Variants of a nanobody directed at a Rho-binding antiterminator

A proline set in a strand marks the binding site on this target, the Rho-binding antiterminator of a Gammaproteobacteria bacterium. The structures and effects described here come from a structural model and, although plausible, remain unverified predictions.

Target sequence: MTTDYHPIGCDQHSVLELLALRQVPVEVQAITDDGAPSTCSGRVSDLLTRGGAEYLVVRDAGGQTTSIRLDRLVTISRRDGDVLWRRESVV

Starting nanobody sequence: QVQLVETGGGLVQPGGSLRLSCTASGFTLKYSTMNWVRQAPGKGLEWLSGIFWLEGNPYYVDSVKGRFTISRDNAKNTLYLQMNSLQPDDTAVYFCARDLTLTTSGGGSSAYWGQGTQVTVSS

Predicted complex (target, then binder):
């Protein structure tokens, strides 16, 4: 359900836009719908809006895509561990 | 040859404690996102707890928060699940799993997991 979606801040969103524009290769750490920590690897290929929520699209080497709701993202890093994006804590 | 071997299960009375171990070989555990899942008799897989590889942040399903603790020992290449205040509803086969996917149909799919260890909570 998308009714519980909480948009991320503008500065954080701008970084994701740049990653998508440049199709940056990444490791993404995110929380599944069930709350589990999970990882996917690929290139950031798009940002899209669907059902009132926004998603990061990651395409793997085989061409399969994963859509990750932005409020479920935790970190995005290069494969060497260099952090490119991190969800800011709500204070 | 990635291998995960779960141990530490057994029979315990309600209110008791067990510590499960998951020993990894063929990869370095601290560089993998790791999870514990369980399967009760006649039921599907239930995700319980996980730990991210990069920062090591632990996560738990609400029903086990405060009772279960995930941890890892990088020197022993071993993942742990400390289970306290066990109740009959915790009876299940417990599995550790490497790198649960974000996009699996049905949720519980993993590239690698072990054969599991039985936990039985009964008076």
């Amino acid at each position: 359900m998308t009714t519980d979606y909480h948009p991320i801040g503008c500065d954080q969103h701008s970084v994701l836009e740049l990653l998508a524009l440049r199709q940056v290769p990444v490791e993404v750490q995110a929380i599944t719908d069930d709350g589990a920590p999970s990882t996917c690897s690929g290139r950031v290929s798009d940002l899209l809006t669907r059902g009132g929520a926004e998603y990061l699209v990651v395409r793997d080497a085989g061409g399969q895509t994963t859509s990750i709701r932005l409020d479920r993202l935790v970190t995005i890093s290069r494969r060497d561990g260099d952090v490119l994006w991190r969800r800011e804590s709500v204070v | 040859q990635v291998q995960l071997v779960e141990t530490g299960g057994g029979l315990v009375q309600p209110g008791g404690s067990l510590r499960l171990s998951c020993t990894a070989s063929g990869f370095t555990l601290k560089y993998s996102t790791m999870n514990w899942v369980r399967q009760a008799p006649g039921k599907g897989l239930e995700w319980l707890s996980g730990i991210f590889w990069l920062e090591g942040n632990p996560y738990y399903v609400d029903s086990v928060k405060g009772r279960f603790t995930i941890s890892r020992d990088n020197a022993k290449n071993t993942l742990y699940l400390q289970m306290n205040s066990l109740q009959p509803d915790d009876t299940a086969v417990y599995f550790c799993a490497r790198d649960l996917t974000l996009t699996t149909s049905g949720g519980g799919s993993s590239a690698y997991w072990g054969q599991g260890t039985q936990v039985t909570v009964s008076s």

Numbering is sequential along each chain and follows no antibody scheme, and the proline is target P37. Replacements are always in the binder, and each variant is compared with the incumbent, the best design up to that point.

Provided F52N is present, the binder's hold on the target is predicted to loosen greatly. F52, in CDR2, lies against target Q29, A30, I31, P37 and V74. With asparagine the model finds no reliable binding mode, plausibly because a small polar amide cannot cover this largely apolar patch. F52 stays.

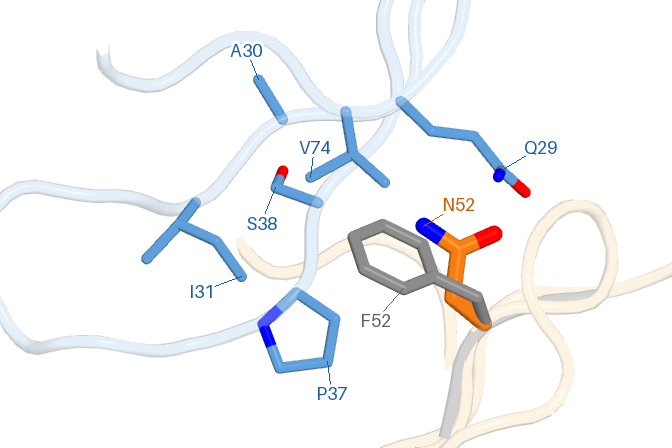
F52N beside target Q29, I31, P37 and V74, with the old side chain gray, the new one orange and the target blue. Here and below, any dashes link polar atoms that lie close in one sampled model; some don't hold up in repeat predictions, and the text doesn't count them.

Under G50N, the modelled affinity moves sharply downward. G50, also in CDR2, only grazes target P37, and the variant cannot be placed with confidence. There may be no room for a side chain so near the proline, and the glycine is retained.

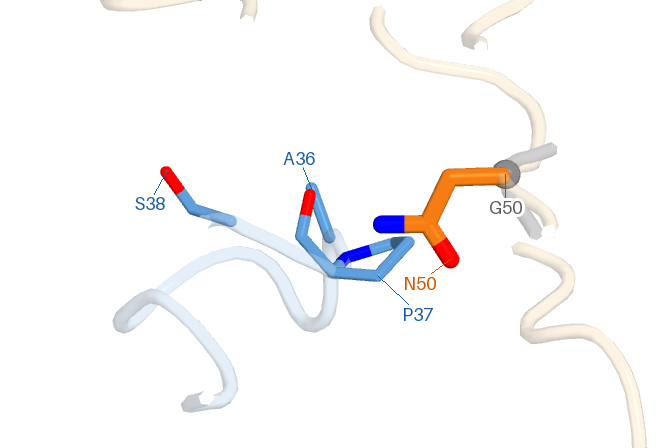
G50N with target A36, P37 and S38.

In the model's view, L100Y makes little difference to binding. This CDR3 residue trades a backbone hydrogen bond to target S38 for packing against A36. Binder N35 also settles against target P37, while binder L102 leaves target A30. The gains and losses seem to cancel, and the incumbent stands.

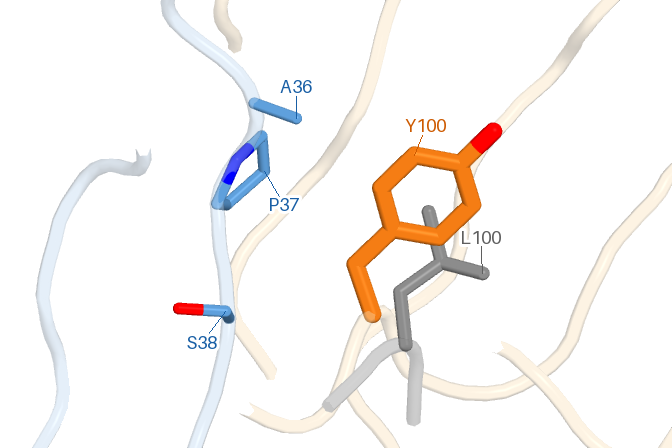
L100Y with target A36, P37 and S38.

Taken together, F52R, Y59W, T101R and L102I appear to strongly disfavor binding in the model. They alter the F52 patch, the packing of binder Y59 on target I31 and P37, the lightly engaged T101, and the packing of binder L102 on target A30, S38, C40 and I68. No dependable complex results, and none is kept. A charge at position 52 is a reasonable suspect, but its effect is not isolated.

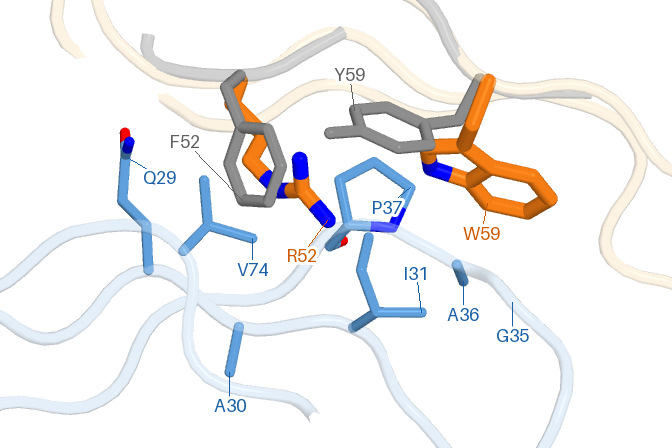
F52R and Y59W with target Q29, I31, P37 and V74.

The combination N35F, W53Q, T101Q and T103S greatly weakens predicted affinity. In the incumbent, W53 hydrogen-bonds to target Q29, while the others merely brush the target: N35 at A36 and P37, T101 at T32 and S38, and T103 at T66. The variant has no credible docked arrangement, so the loss cannot be apportioned, and the set is dropped.

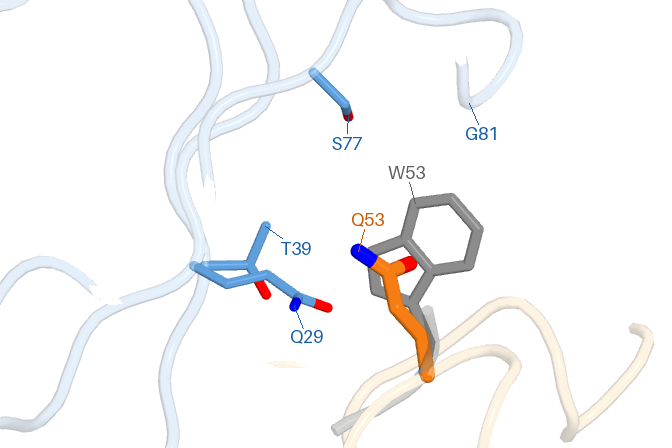
W53Q with target Q29, T39, S77 and G81.

For G50I, the computed binding outlook is strongly negative. The glancing contact with target P37 again gives way to an uncertain complex. Since a polar and an apolar side chain both fail here, size is the likelier problem. G50 remains.

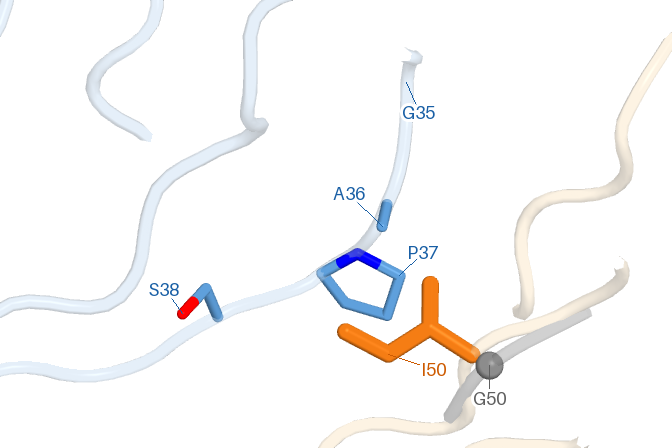
G50I with target G35, A36, P37 and S38.

Provided T101G, T104G, S105D and G107K are all present in CDR3, the binder's hold is expected to tighten greatly. Position 104, previously without a stable contact, now forms a backbone-to-backbone hydrogen bond with target S67. G101 stays marginal, while D105 and K107 come just within reach of target S67 and T32, respectively. The unchanged binder D99 gains packing on target S38 and hydrogen bonds to S38 and the T39 backbone, although binder L102 leaves target A30. The glycines may let the loop settle along the target strands, but no single replacement can be credited. All four enter the new incumbent.

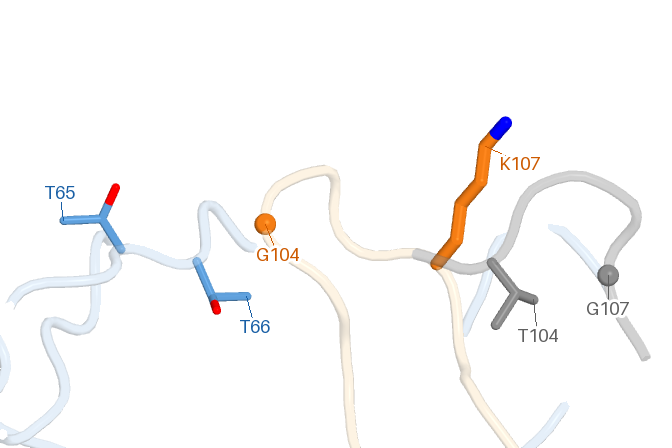
T104G and G107K with target T65 and T66.

Under G101A, predicted affinity moves downward. Both residues make only faint contact with the target, yet binder D99 loses its interactions with target S38 and T39. New contacts from binder N35, L100 and L102, to target P37, T39 and T32 respectively, do not compensate. The added methyl probably shifts the loop, and G101 is kept.

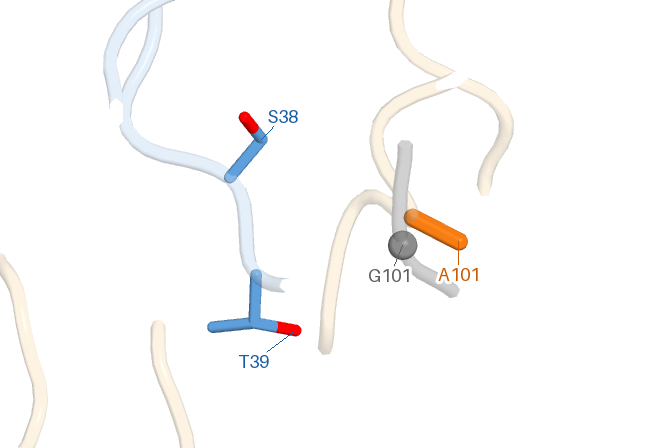
G101A with target S38 and T39.

As modelled, E55G is a loss for binding. The CDR2 glutamate forms a salt bridge with target R86, whereas glycine makes no lasting contact. Removal of that charge pair is the simplest explanation, and E55 stays.

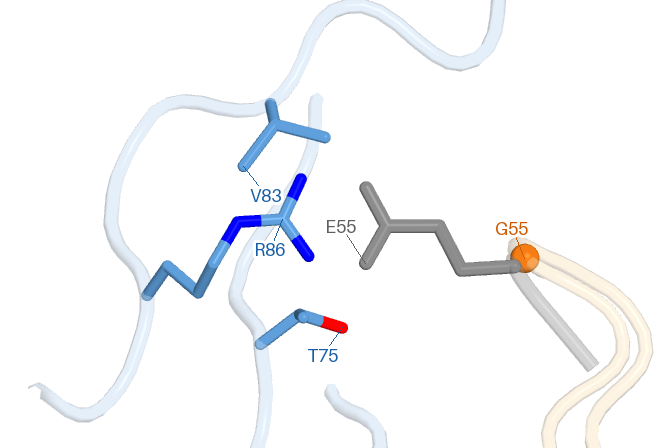
E55G with target T75, V83 and R86.

Taken on its own, E55F is predicted to disfavor binding. The ring rests against target V83, but the salt bridge to R86 is gone. Apolar contact seems a poor substitute for a complementary charge here, and the incumbent is unchanged.

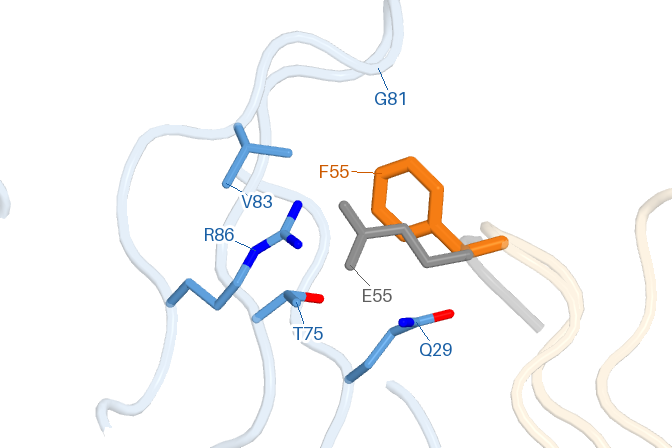
E55F with target Q29, T75, V83 and R86.

The replacement L102S greatly weakens computed affinity. The leucine packs against target S38, T39, C40 and I68, and its backbone hydrogen-bonds to S38 and T39. Serine only skims target T39 and T66. The loss of the backbone bonds too suggests that the apolar side chain anchors this stretch of CDR3. L102 is retained.

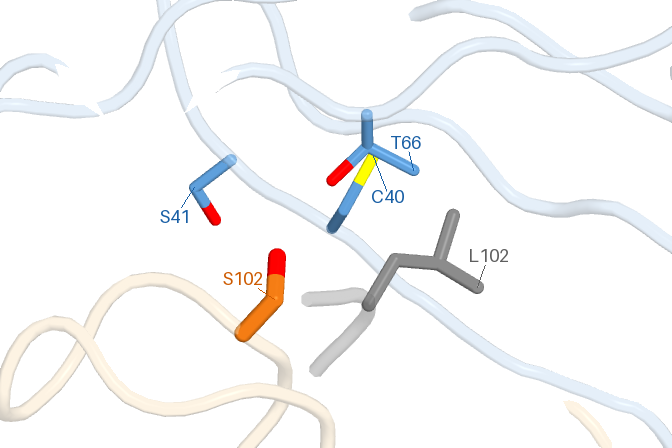
L102S with target C40, S41 and T66.

For Y59N, the predicted binding outlook is positive. The CDR2 tyrosine lies on target I31 and P37; asparagine gives up I31, keeps P37 and adds a hydrogen bond to the G35 backbone. Elsewhere, binder N35 bonds to the target P37 backbone, framework W47 reaches target D34, and the binder W53 backbone bonds to target Q29. The shorter side chain may permit closer seating, and this variant becomes the incumbent.

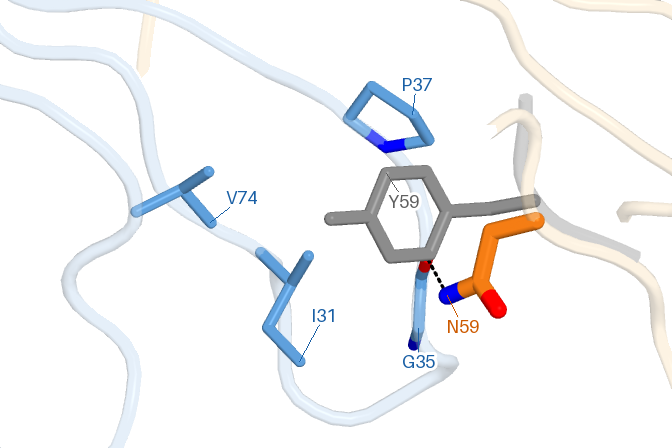
Y59N with target I31, G35, P37 and V74.

Provided T33M, G101Y, G106Y and K107A are present together, the modelled hold loosens greatly. In the incumbent, T33 of CDR1 packs against target P37, and G101 lies near target S38 and T39. By now, G106 and K107 pair backbone to backbone with target S67 and D33, respectively, and K107 also packs against D33. The variant yields no trustworthy complex and is set aside. Tyrosines in place of glycines could crowd the loop, though the individual effects are unresolved.

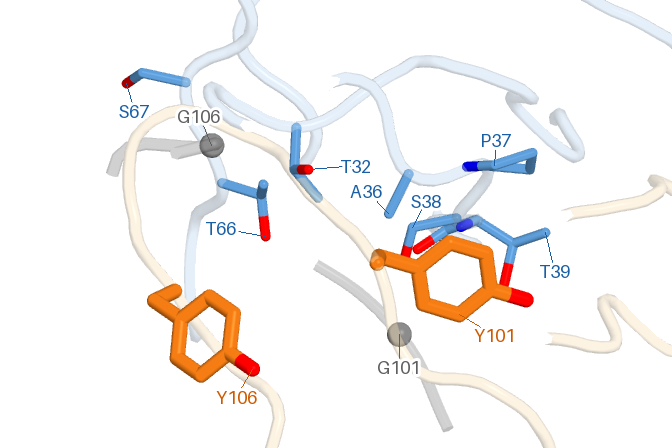
G106Y and G101Y with target T32, S38, T39, T66 and S67.

Under E55F, now in the design carrying N59, predicted affinity moves sharply downward. Here the glutamate packs against target T75 and R86, forms the R86 salt bridge and bonds through its backbone to Q29. Phenylalanine offers only packing on target V83 and R86. Binder W53 gains target E27, but the bonds from binder N35 and N59 and the contact of W47 with target D34 disappear. This wider disruption may explain the larger penalty, and E55 again stays.

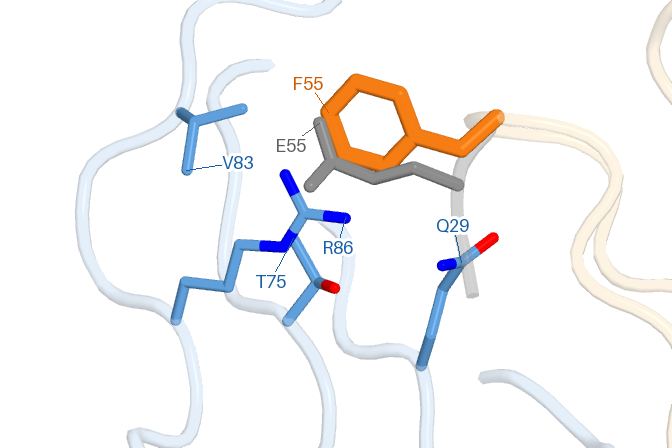
E55F with target Q29, T75, V83 and R86.

By the model's account, F52W is a loss for binding. Tryptophan keeps target Q29, P37 and V74 and exchanges A30 for I31. Binder W53 picks up target E27 but loses its backbone bond to Q29, while binder N35 loses its bond to target P37 and W47 its contact with target D34. The larger ring appears to displace its neighbors, and F52 is kept.

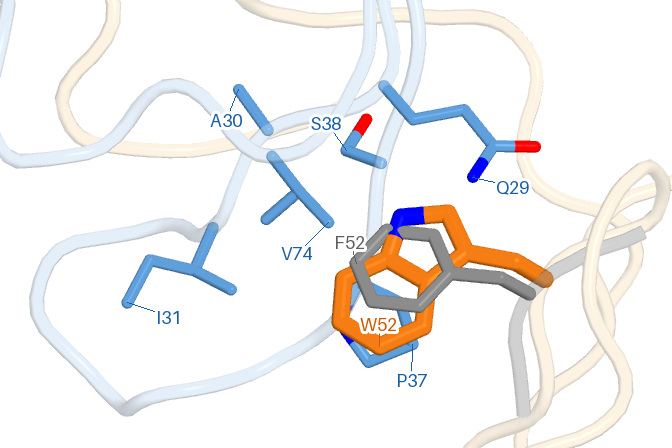
F52W with target Q29, A30, I31, P37 and V74.

Taken on its own, G104P appears to favor binding in the model. Proline preserves the glycine's backbone hydrogen bond with target S67 and adds packing against Q64. Its ring may also stiffen CDR3 in a shape suited to the strand. The replacement is carried forward.

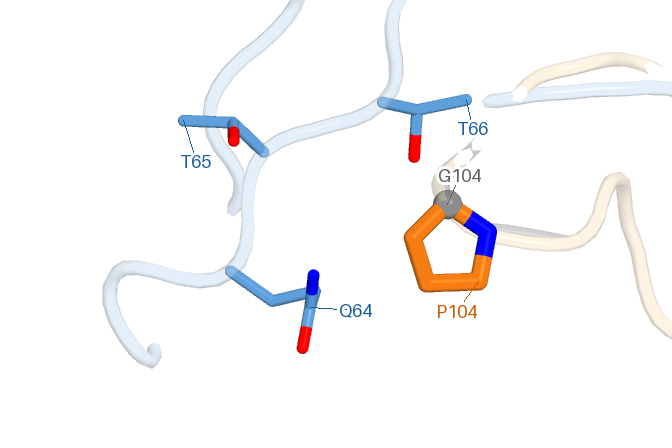
G104P with target Q64, T65 and T66.

The best design overall carries Y59N, T101G, T104P, S105D and G107K relative to the start. Its interface is modelled with confidence, and it is predicted to bind far better than the starting nanobody.

Final sequence: QVQLVETGGGLVQPGGSLRLSCTASGFTLKYSTMNWVRQAPGKGLEWLSGIFWLEGNPNYVDSVKGRFTISRDNAKNTLYLQMNSLQPDDTAVYFCARDLGLTPDGKGSSAYWGQGTQVTVSS

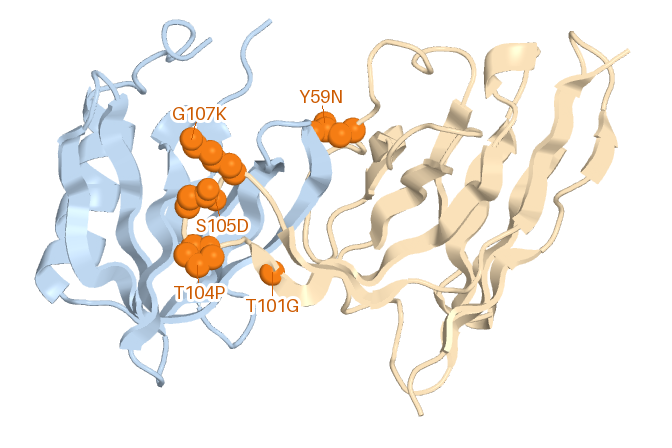
The final complex, with the target pale blue, the binder pale orange and the side chains that differ from the start as orange spheres.

The predictions favor a binder that closely surrounds target P37, using T33, N35 and W47 along with phenylalanine at 52, a short hydrogen-bonding side chain at 59 and glycine at 50. They also favor an acidic residue at 55, opposite target R86. In CDR3 they prefer D99 bonded to target S38 and T39, glycine at 101, an apolar leucine anchor at 102 and proline at 104, in a loop whose backbone pairs with target T39, S67 and D33. They argue against side chains at 50 or 101, a small polar residue at 52 or 102, a larger ring at 52, and loss of the charge at 55.